The binder covered a stretch of β-sheet and its neighbouring loops on the YtkA-like domain-containing protein from Halobacteriovorax marinus. Isoleucine, leucine and methionine side chains made much of this surface oily, with polar and charged groups around them. A 73-residue minibinder lay across it with two helices joined by a loop.

Target sequence: MMKYLLLLSFTLLFSCGKSPLLNHETERNQSTQNQSALLSKLNFKNSELSLSIQWIKGPFSDASLENSFMIIVQDRNGNLSDIPNESEFYIWGWMPSMGHGTADDGYTERLSKGIYLQREFYFNMGGDWEINLELYKNNQSIDATKIRLDL

Starting binder: MPRRPRTEEEARALKLRELKRQLRNLDRNKRQAIAFVKRHHPNFDDSTLAEVEAYFNTRLRPEIQAEIRELEQ

Every structure and binding effect described here was computed rather than measured. A script chose the mutations, applying them each time to the best design so far, called the parent.

## Design 1: Phe56 to Arg

Phe56, in the binder's second helix, rested against target Ile56. Replacing it with arginine was predicted to impair binding severely. The variant could not be placed on the target with confidence, so its contacts were unknown. A charged group was probably a poor substitute for an aromatic ring on this hydrophobic spot.

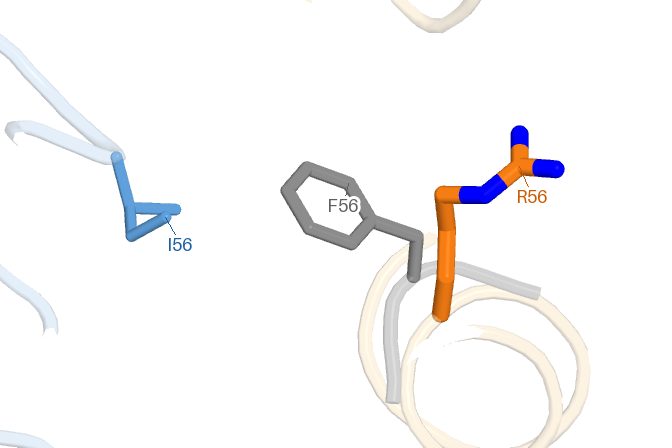
Phe56 to Arg laid onto the parent's pose near target Ile56, with the old side chain gray, the new one orange and the target residue blue. Each close-up shows one of several predicted models, with close polar atoms joined by dashes; the text goes by what most predictions agree on, which may be fewer bonds.

## Design 2: Phe36 to Val

In the binder's first helix, Phe36 lay across target Ser52, Ile53 and Gln54. Valine here was predicted to be neutral. The binder shifted, bringing the valine against target Leu38 and Ile72 and binder His40 against target Gln74. These contacts may have made up for the missing ring, but the parent was retained.

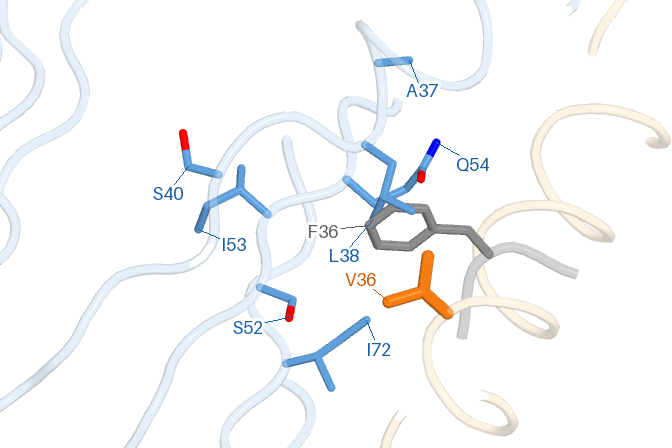
Phe36 to Val, with target Leu38, Ser52, Ile53, Gln54 and Ile72.

## Design 3: His40 to Gln

Binder His40, at the end of the first helix, only grazed target Gln74. With glutamine in its place, the modelled interaction got stronger, and this design became the parent.

In an adjusted pose, Gln40 hydrogen-bonded to target Ser52 and nestled against both that serine and target Ile72, while a backbone hydrogen bond linked it to target Gln74. Binder Val52 eased away from target Ile115. Glutamine probably suited this mixed patch because its flexible stem can lie on a hydrophobic neighbour while its amide reaches a hydroxyl.

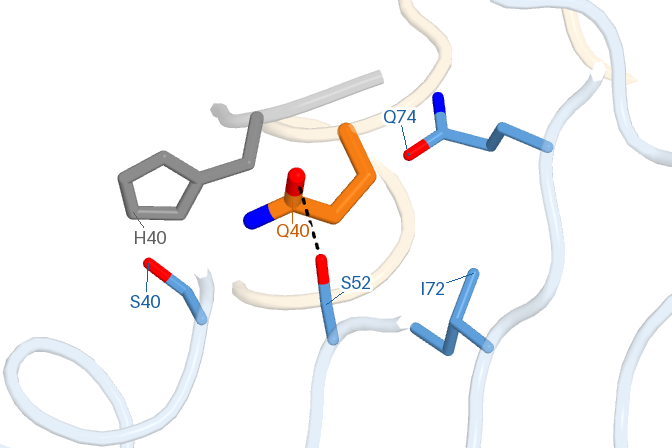
His40 to Gln, with target Ser52, Ile72 and Gln74.

## Design 4: Ala33 to Asn

Ala33, in the binder's first helix, hardly reached target Gln54 and Met70. The asparagine variant was predicted to bind far more tightly and was carried forward.

Asn33 settled against target Met70, and the binder repositioned so that its Val37 met the same methionine. Binder Asn29 and His41 gained hydrogen bonds to the target backbone at Ile56 and Gly78, respectively. The benefit may therefore have come from better seating of the whole helix as well as from filling a gap.

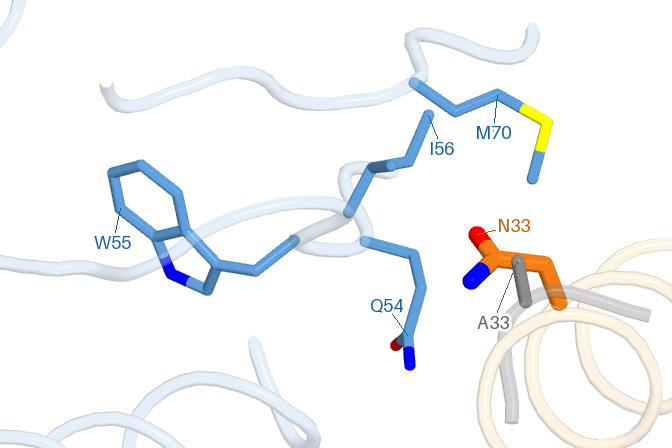
Ala33 to Asn, with target Gln54, Trp55, Ile56 and Met70.

## Design 5: Leu14 to Tyr

Early in the first helix, binder Leu14 leaned on Asp62 and Leu65 in a target loop. A tyrosine there ranked about level with the parent and was not kept. The ring touched the same residues, and a shift in pose brought binder Ile64 onto target Lys57. Extra bulk seemed to be tolerated without being useful.

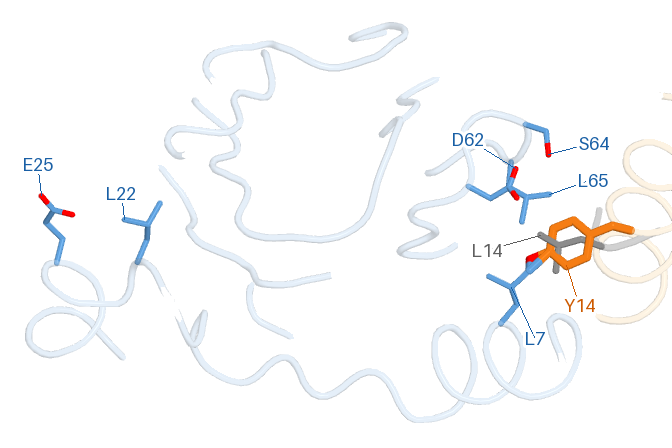
Leu14 to Tyr, with target Asp62, Ser64 and Leu65.

## Design 6: Val52 to Ile

Binder Val52, in the second helix, made only glancing contact with target Met70, Leu111 and Ile115. Enlarging it to isoleucine was predicted to be deleterious, so valine stayed.

Ile52 did fit against target Met70 and Ile115, but the binder moved. Its Asn33 left target Met70 and its Phe36 left target Ser52 and Ile53, although Asn33 and binder His41 found new hydrogen bonds. The added carbon may have improved local packing at the expense of the first helix's fit.

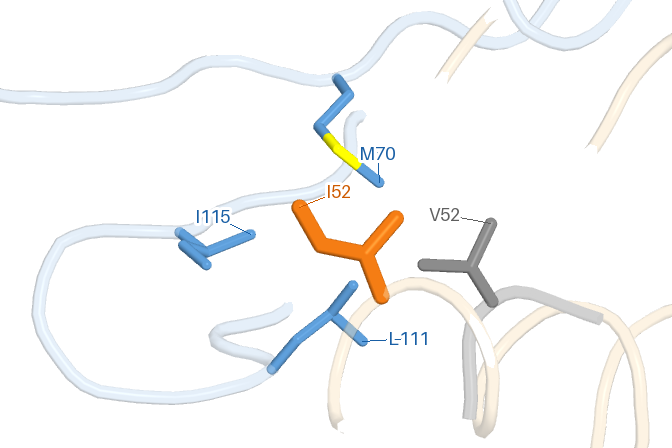
Val52 to Ile, with target Met70, Leu111 and Ile115.

## Design 7: Leu14 to Thr

Binder Leu14, still against target Asp62 and Leu65, was next shortened to threonine. Predicted binding was essentially unchanged, and the parent stood. Thr14 merely brushed target Asp62, which suggested that the leucine's packing had contributed little.

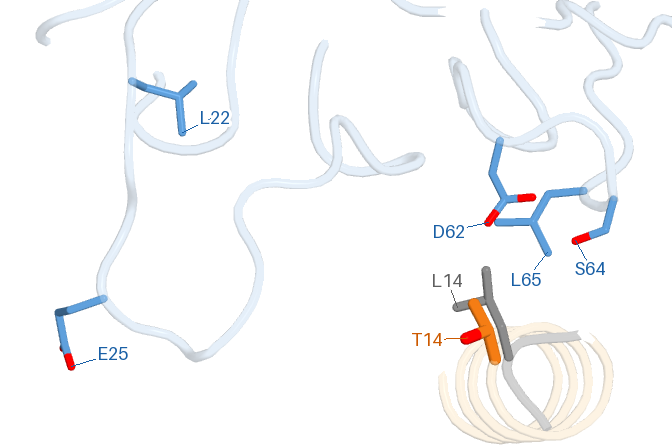
Leu14 to Thr, with target Asp62, Ser64 and Leu65.

## Design 8: Leu14 to Thr, Gln32 to Arg and His41 to Ala

Three binder residues changed together. Leu14 touched target Asp62 and Leu65, while Gln32, further along the first helix, had no consistent partner. His41, in the connecting loop, hydrogen-bonded to the backbone of target Gly78 and lay against target Asn79 and Leu80. The combination of threonine, arginine and alanine was predicted to improve binding, and all three passed into the new parent.

The pose shifted, with Arg32 donating a hydrogen bond to the backbone of target Trp55 and Ala41 tucked against target Gln74 and Leu80. Binder Val37 also reached target Ile115, whereas Thr14 scarcely met the target. Since the threonine had been neutral alone, the gain probably involved one or both of the other mutations, but their effects could not be separated.

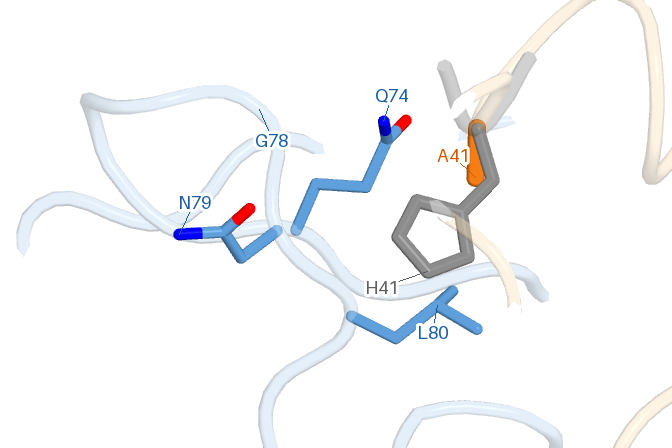
His41 to Ala, with target Gln74, Gly78, Asn79 and Leu80.

## Design 9: Arg59 to Thr

Arg59, in the binder's second helix, formed a salt bridge with target Glu109 but also sat near the positive charge of target Arg119. Threonine left the modelled interaction about as strong as before and was not adopted. It made only faint contact with that target arginine. Losing an attraction and a repulsion together may have roughly cancelled out.

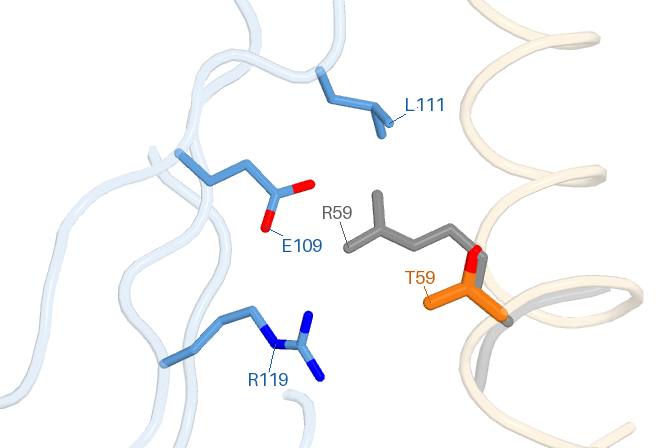
Arg59 to Thr, with target Glu109, Leu111 and Arg119.

## Design 10: Gln40 to Glu

By now, binder Gln40 hydrogen-bonded to target Lys41 as well as Ser52, alongside its packing on target Ile72 and backbone bond with target Gln74. The swap to glutamate was predicted to be neutral, and glutamine remained.

Glu40 preserved this arrangement and formed a salt bridge with target Lys41, while a shift put binder Phe36 on target Met70. The shape shared by glutamine and glutamate seemed to matter more than charge.

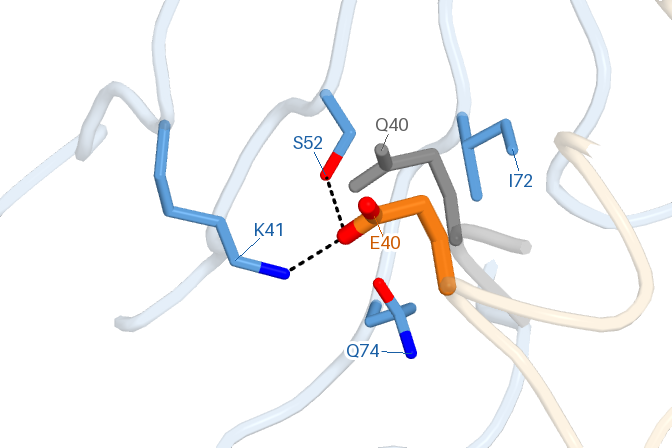
Gln40 to Glu, with target Lys41, Ser52, Ile72 and Gln74.

## Design 11: Asn43 to Ser

In the binder's connecting loop, Asn43 sat against target Asn79 and hydrogen-bonded to it. The serine variant ranked alongside the parent without replacing it. Ser43 kept a hydrogen bond to the same partner and gave up the packing, which was apparently dispensable.

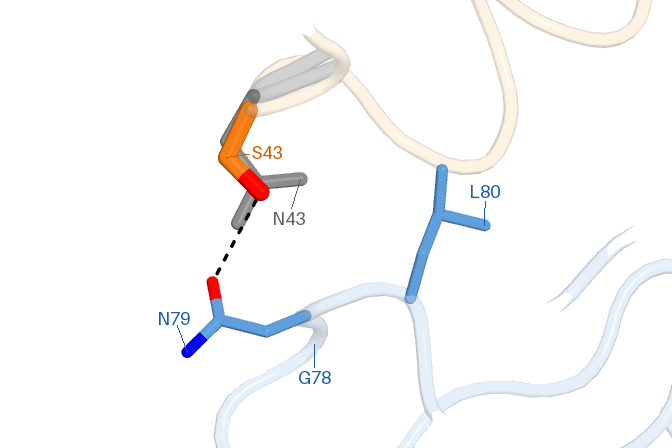
Asn43 to Ser, with target Gly78, Asn79 and Leu80.

## Design 12: Asn43 to Asp

The same binder asparagine, paired with target Asn79, was changed to its charged counterpart. Predicted binding hardly moved, and the mutation was set aside. Asp43 still touched target Asn79 but hydrogen-bonded to the backbone of target Leu80. Binder Val52 gained contact with target Leu111 as binder Thr48 lost it with target Leu80, in what looked like an even trade.

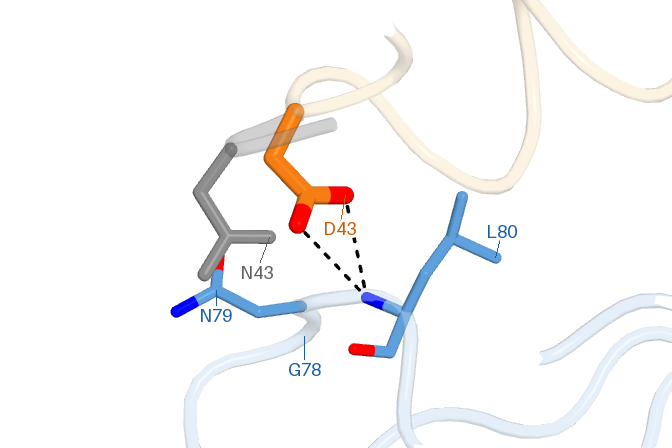
Asn43 to Asp, with target Gly78, Asn79 and Leu80.

## Design 13: Glu63 to Gln

Glu63, in the binder's second helix, made a salt bridge with target Arg119. Removing its charge had no clear predicted effect, so the parent was kept. Gln63 hydrogen-bonded to target Glu66 and Arg119, while binder Tyr55 lost its bond to that arginine. One polar network may simply have stood in for another.

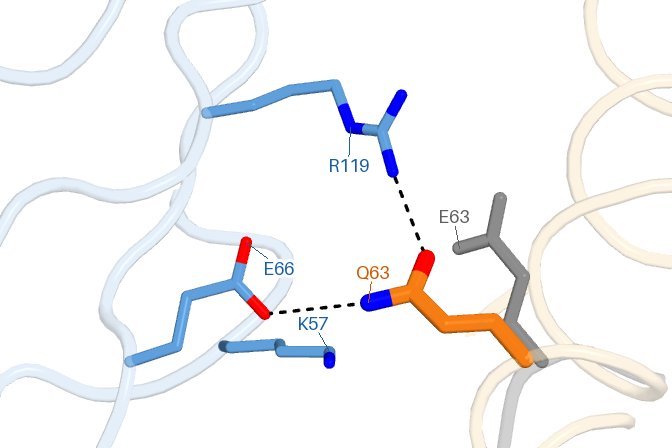
Glu63 to Gln, with target Lys57, Glu66 and Arg119.

## Design 14: Leu60 to Asp

Binder Leu60, also in the second helix, skimmed target Ile56 and Lys57. The aspartate design ranked about the same and went no further.

Asp60 formed a salt bridge with target Lys57, and the first helix gained contacts with target Gln54 and Met70, though binder Tyr55 lost its hydrogen bond to target Arg119. Charged groups must shed some water to pair up, a cost that may have offset the new attraction.

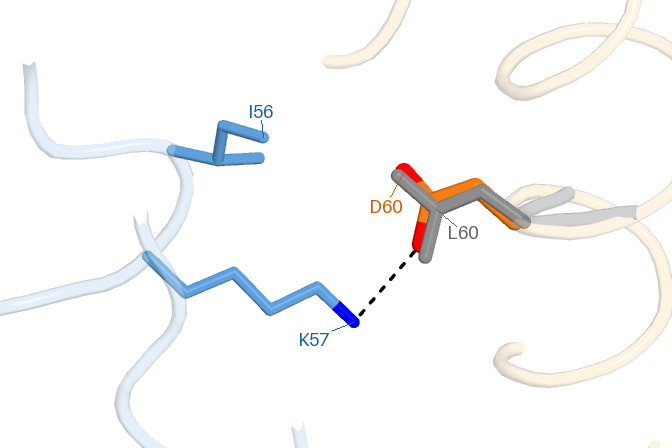
Leu60 to Asp, with target Ile56 and Lys57.

## Design 15: Glu63 to Arg

This mutation reversed the charge of binder Glu63, the salt-bridge partner of target Arg119. It was predicted to be neutral and was not retained. Arg63 found no lasting contact with the target. Because nothing replaced the bridge this time, the simpler reading of both mutations at this position was that it had added little.

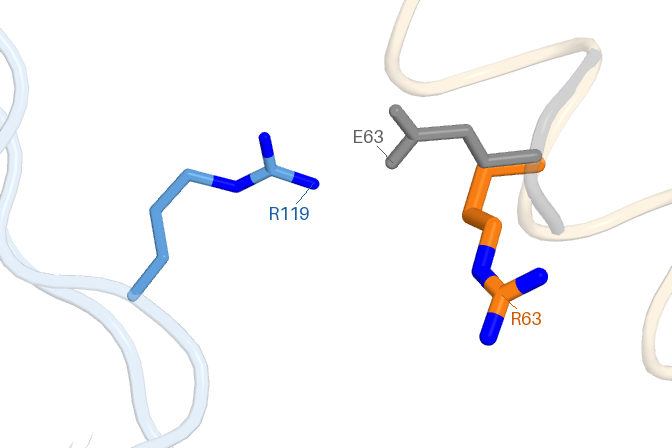
Glu63 to Arg, with target Arg119.

## Design 16: Lys15 to Arg, Asn33 to His and Asn43 to Ser

In the binder's first helix, Lys15 touched target Leu65 and Asn33 touched target Met70, while Asn43 in its loop bonded to target Asn79. Mutating all three made the modelled interaction neither clearly stronger nor weaker, and the parent stayed.

Arg15 spread over target Ser64 and Leu65, and Ser43 kept only a light touch on target Asn79. His33 lay against target Gln54, Ile56 and Met70 and hydrogen-bonded to the backbone of target Trp55. Binder Phe36 took over from Val37 on the target methionine. Histidine seemed to fit, although opposing effects could have been hidden in the combination.

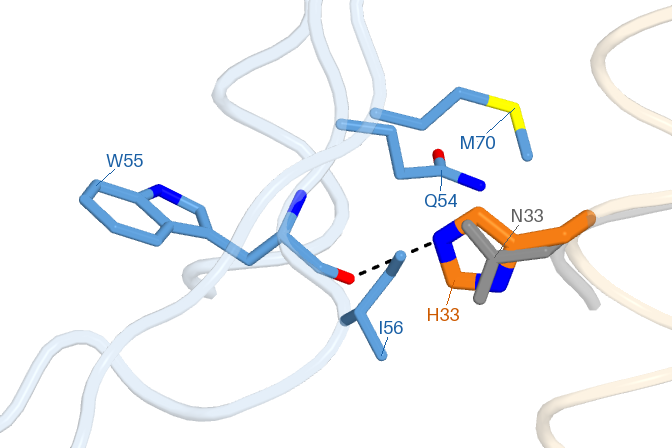
Asn33 to His, with target Gln54, Trp55, Ile56 and Met70.

## Design 17: Arg21 to Tyr

Arg21, in the binder's first helix, had no regular partner on the target. Tyrosine was predicted to bind about equally well and was not taken up. Tyr21 made a hydrogen bond to target Arg28, perhaps too far from the main interface to matter.

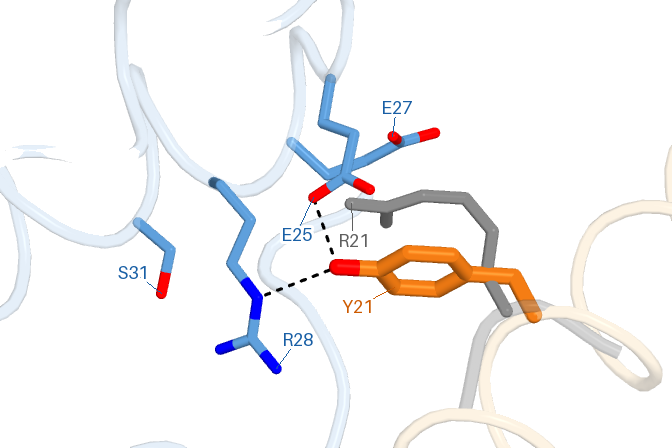
Arg21 to Tyr, with target Glu25, Glu27, Arg28 and Ser31.

## Design 18: Leu60 to Ile

Binder Leu60, at the fringe of target Ile56 and Lys57, was exchanged for its isomer. The design ranked much like the parent, which was kept. Ile60 was just as loosely engaged, and together with the aspartate result this suggested a permissive position.

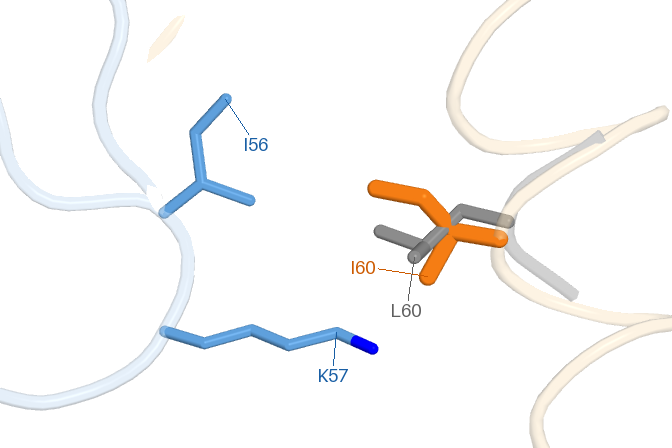
Leu60 to Ile, with target Ile56 and Lys57.

## Design 19: Glu18 to Lys, Arg21 to Phe and Asn29 to Asp

These mutations all fell in the binder's first helix. Glu18 rested on target Phe60 and Leu65, Arg21 had no stable contact, and Asn29 hydrogen-bonded to the backbone of target Ile56. The resulting design was predicted to bind more weakly and was dropped.

Lys18 held on to target Leu65 but lost Phe60, and neither Phe21 nor Asp29 engaged the target steadily. New contacts from binder Arg32, Asn33 and Tyr55 evidently did not compensate. Aspartate lacks asparagine's hydrogen-bond donor, which could explain the missing backbone bond, but no single mutation could be blamed for the lower rank.

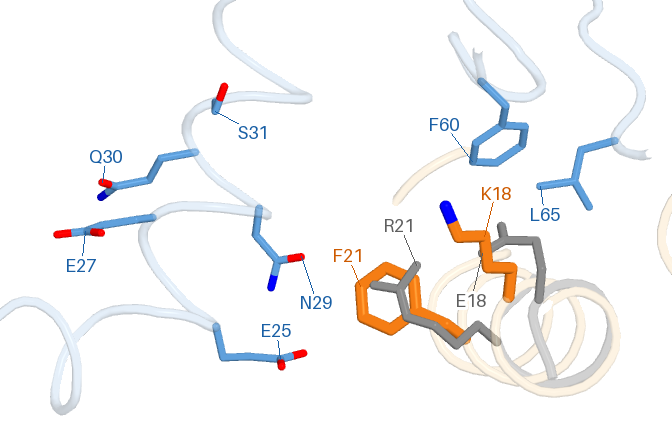
Glu18 to Lys and Arg21 to Phe, with target residues including Glu25, Gln30, Phe60 and Leu65.

## What the predictions favored

Design 8 was the best overall, ranking far higher than the start and with a confidently predicted interface. It carried His40 to Gln, Ala33 to Asn, and the jointly introduced Leu14 to Thr, Gln32 to Arg and His41 to Ala.

Final binder: MPRRPRTEEEARATKLRELKRQLRNLDRNKRRNIAFVKRQAPNFDDSTLAEVEAYFNTRLRPEIQAEIRELEQ

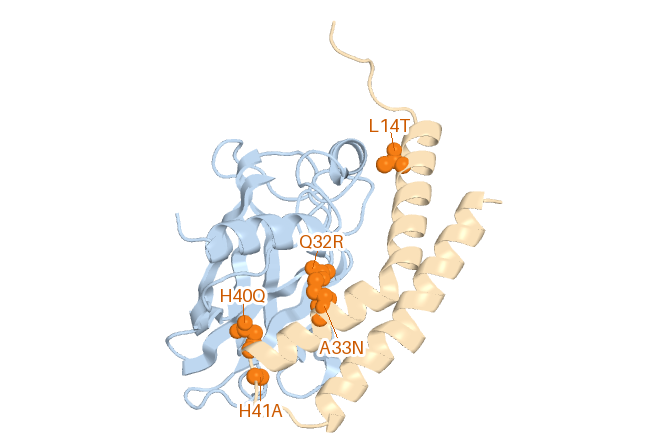
The final complex, with the target pale blue, the binder pale orange and side chains that differ from the start as orange spheres.

The predictions favored a binder that covered the sheet with well-fitted hydrophobic side chains: Phe56 on target Ile56, Val37 among target Met70, Ile72 and Ile115, and a compact Val52 on target Met70. Binder position 36 accepted either phenylalanine or valine.

Beside that core, the clearest predicted gains came from polar side chains able to pack against the sheet, namely asparagine at binder position 33 by target Met70, and glutamine at 40 by target Ser52 and Ile72, where glutamate served equally well. Hydrogen bonds from binder Asn29 and Arg32 to the target backbone, and a small residue at binder position 41, also belonged to the favored arrangement, though none was tested alone.

Binder positions 14, 43, 59, 60 and 63 tolerated the substitutions tried, and extra salt bridges brought no clear predicted benefit. The changes to avoid were arginine in place of the ring at binder position 56, the bulkier isoleucine at 52, and the combined mutation of 18, 21 and 29 that cost the first helix its contacts with target Phe60 and the backbone of target Ile56.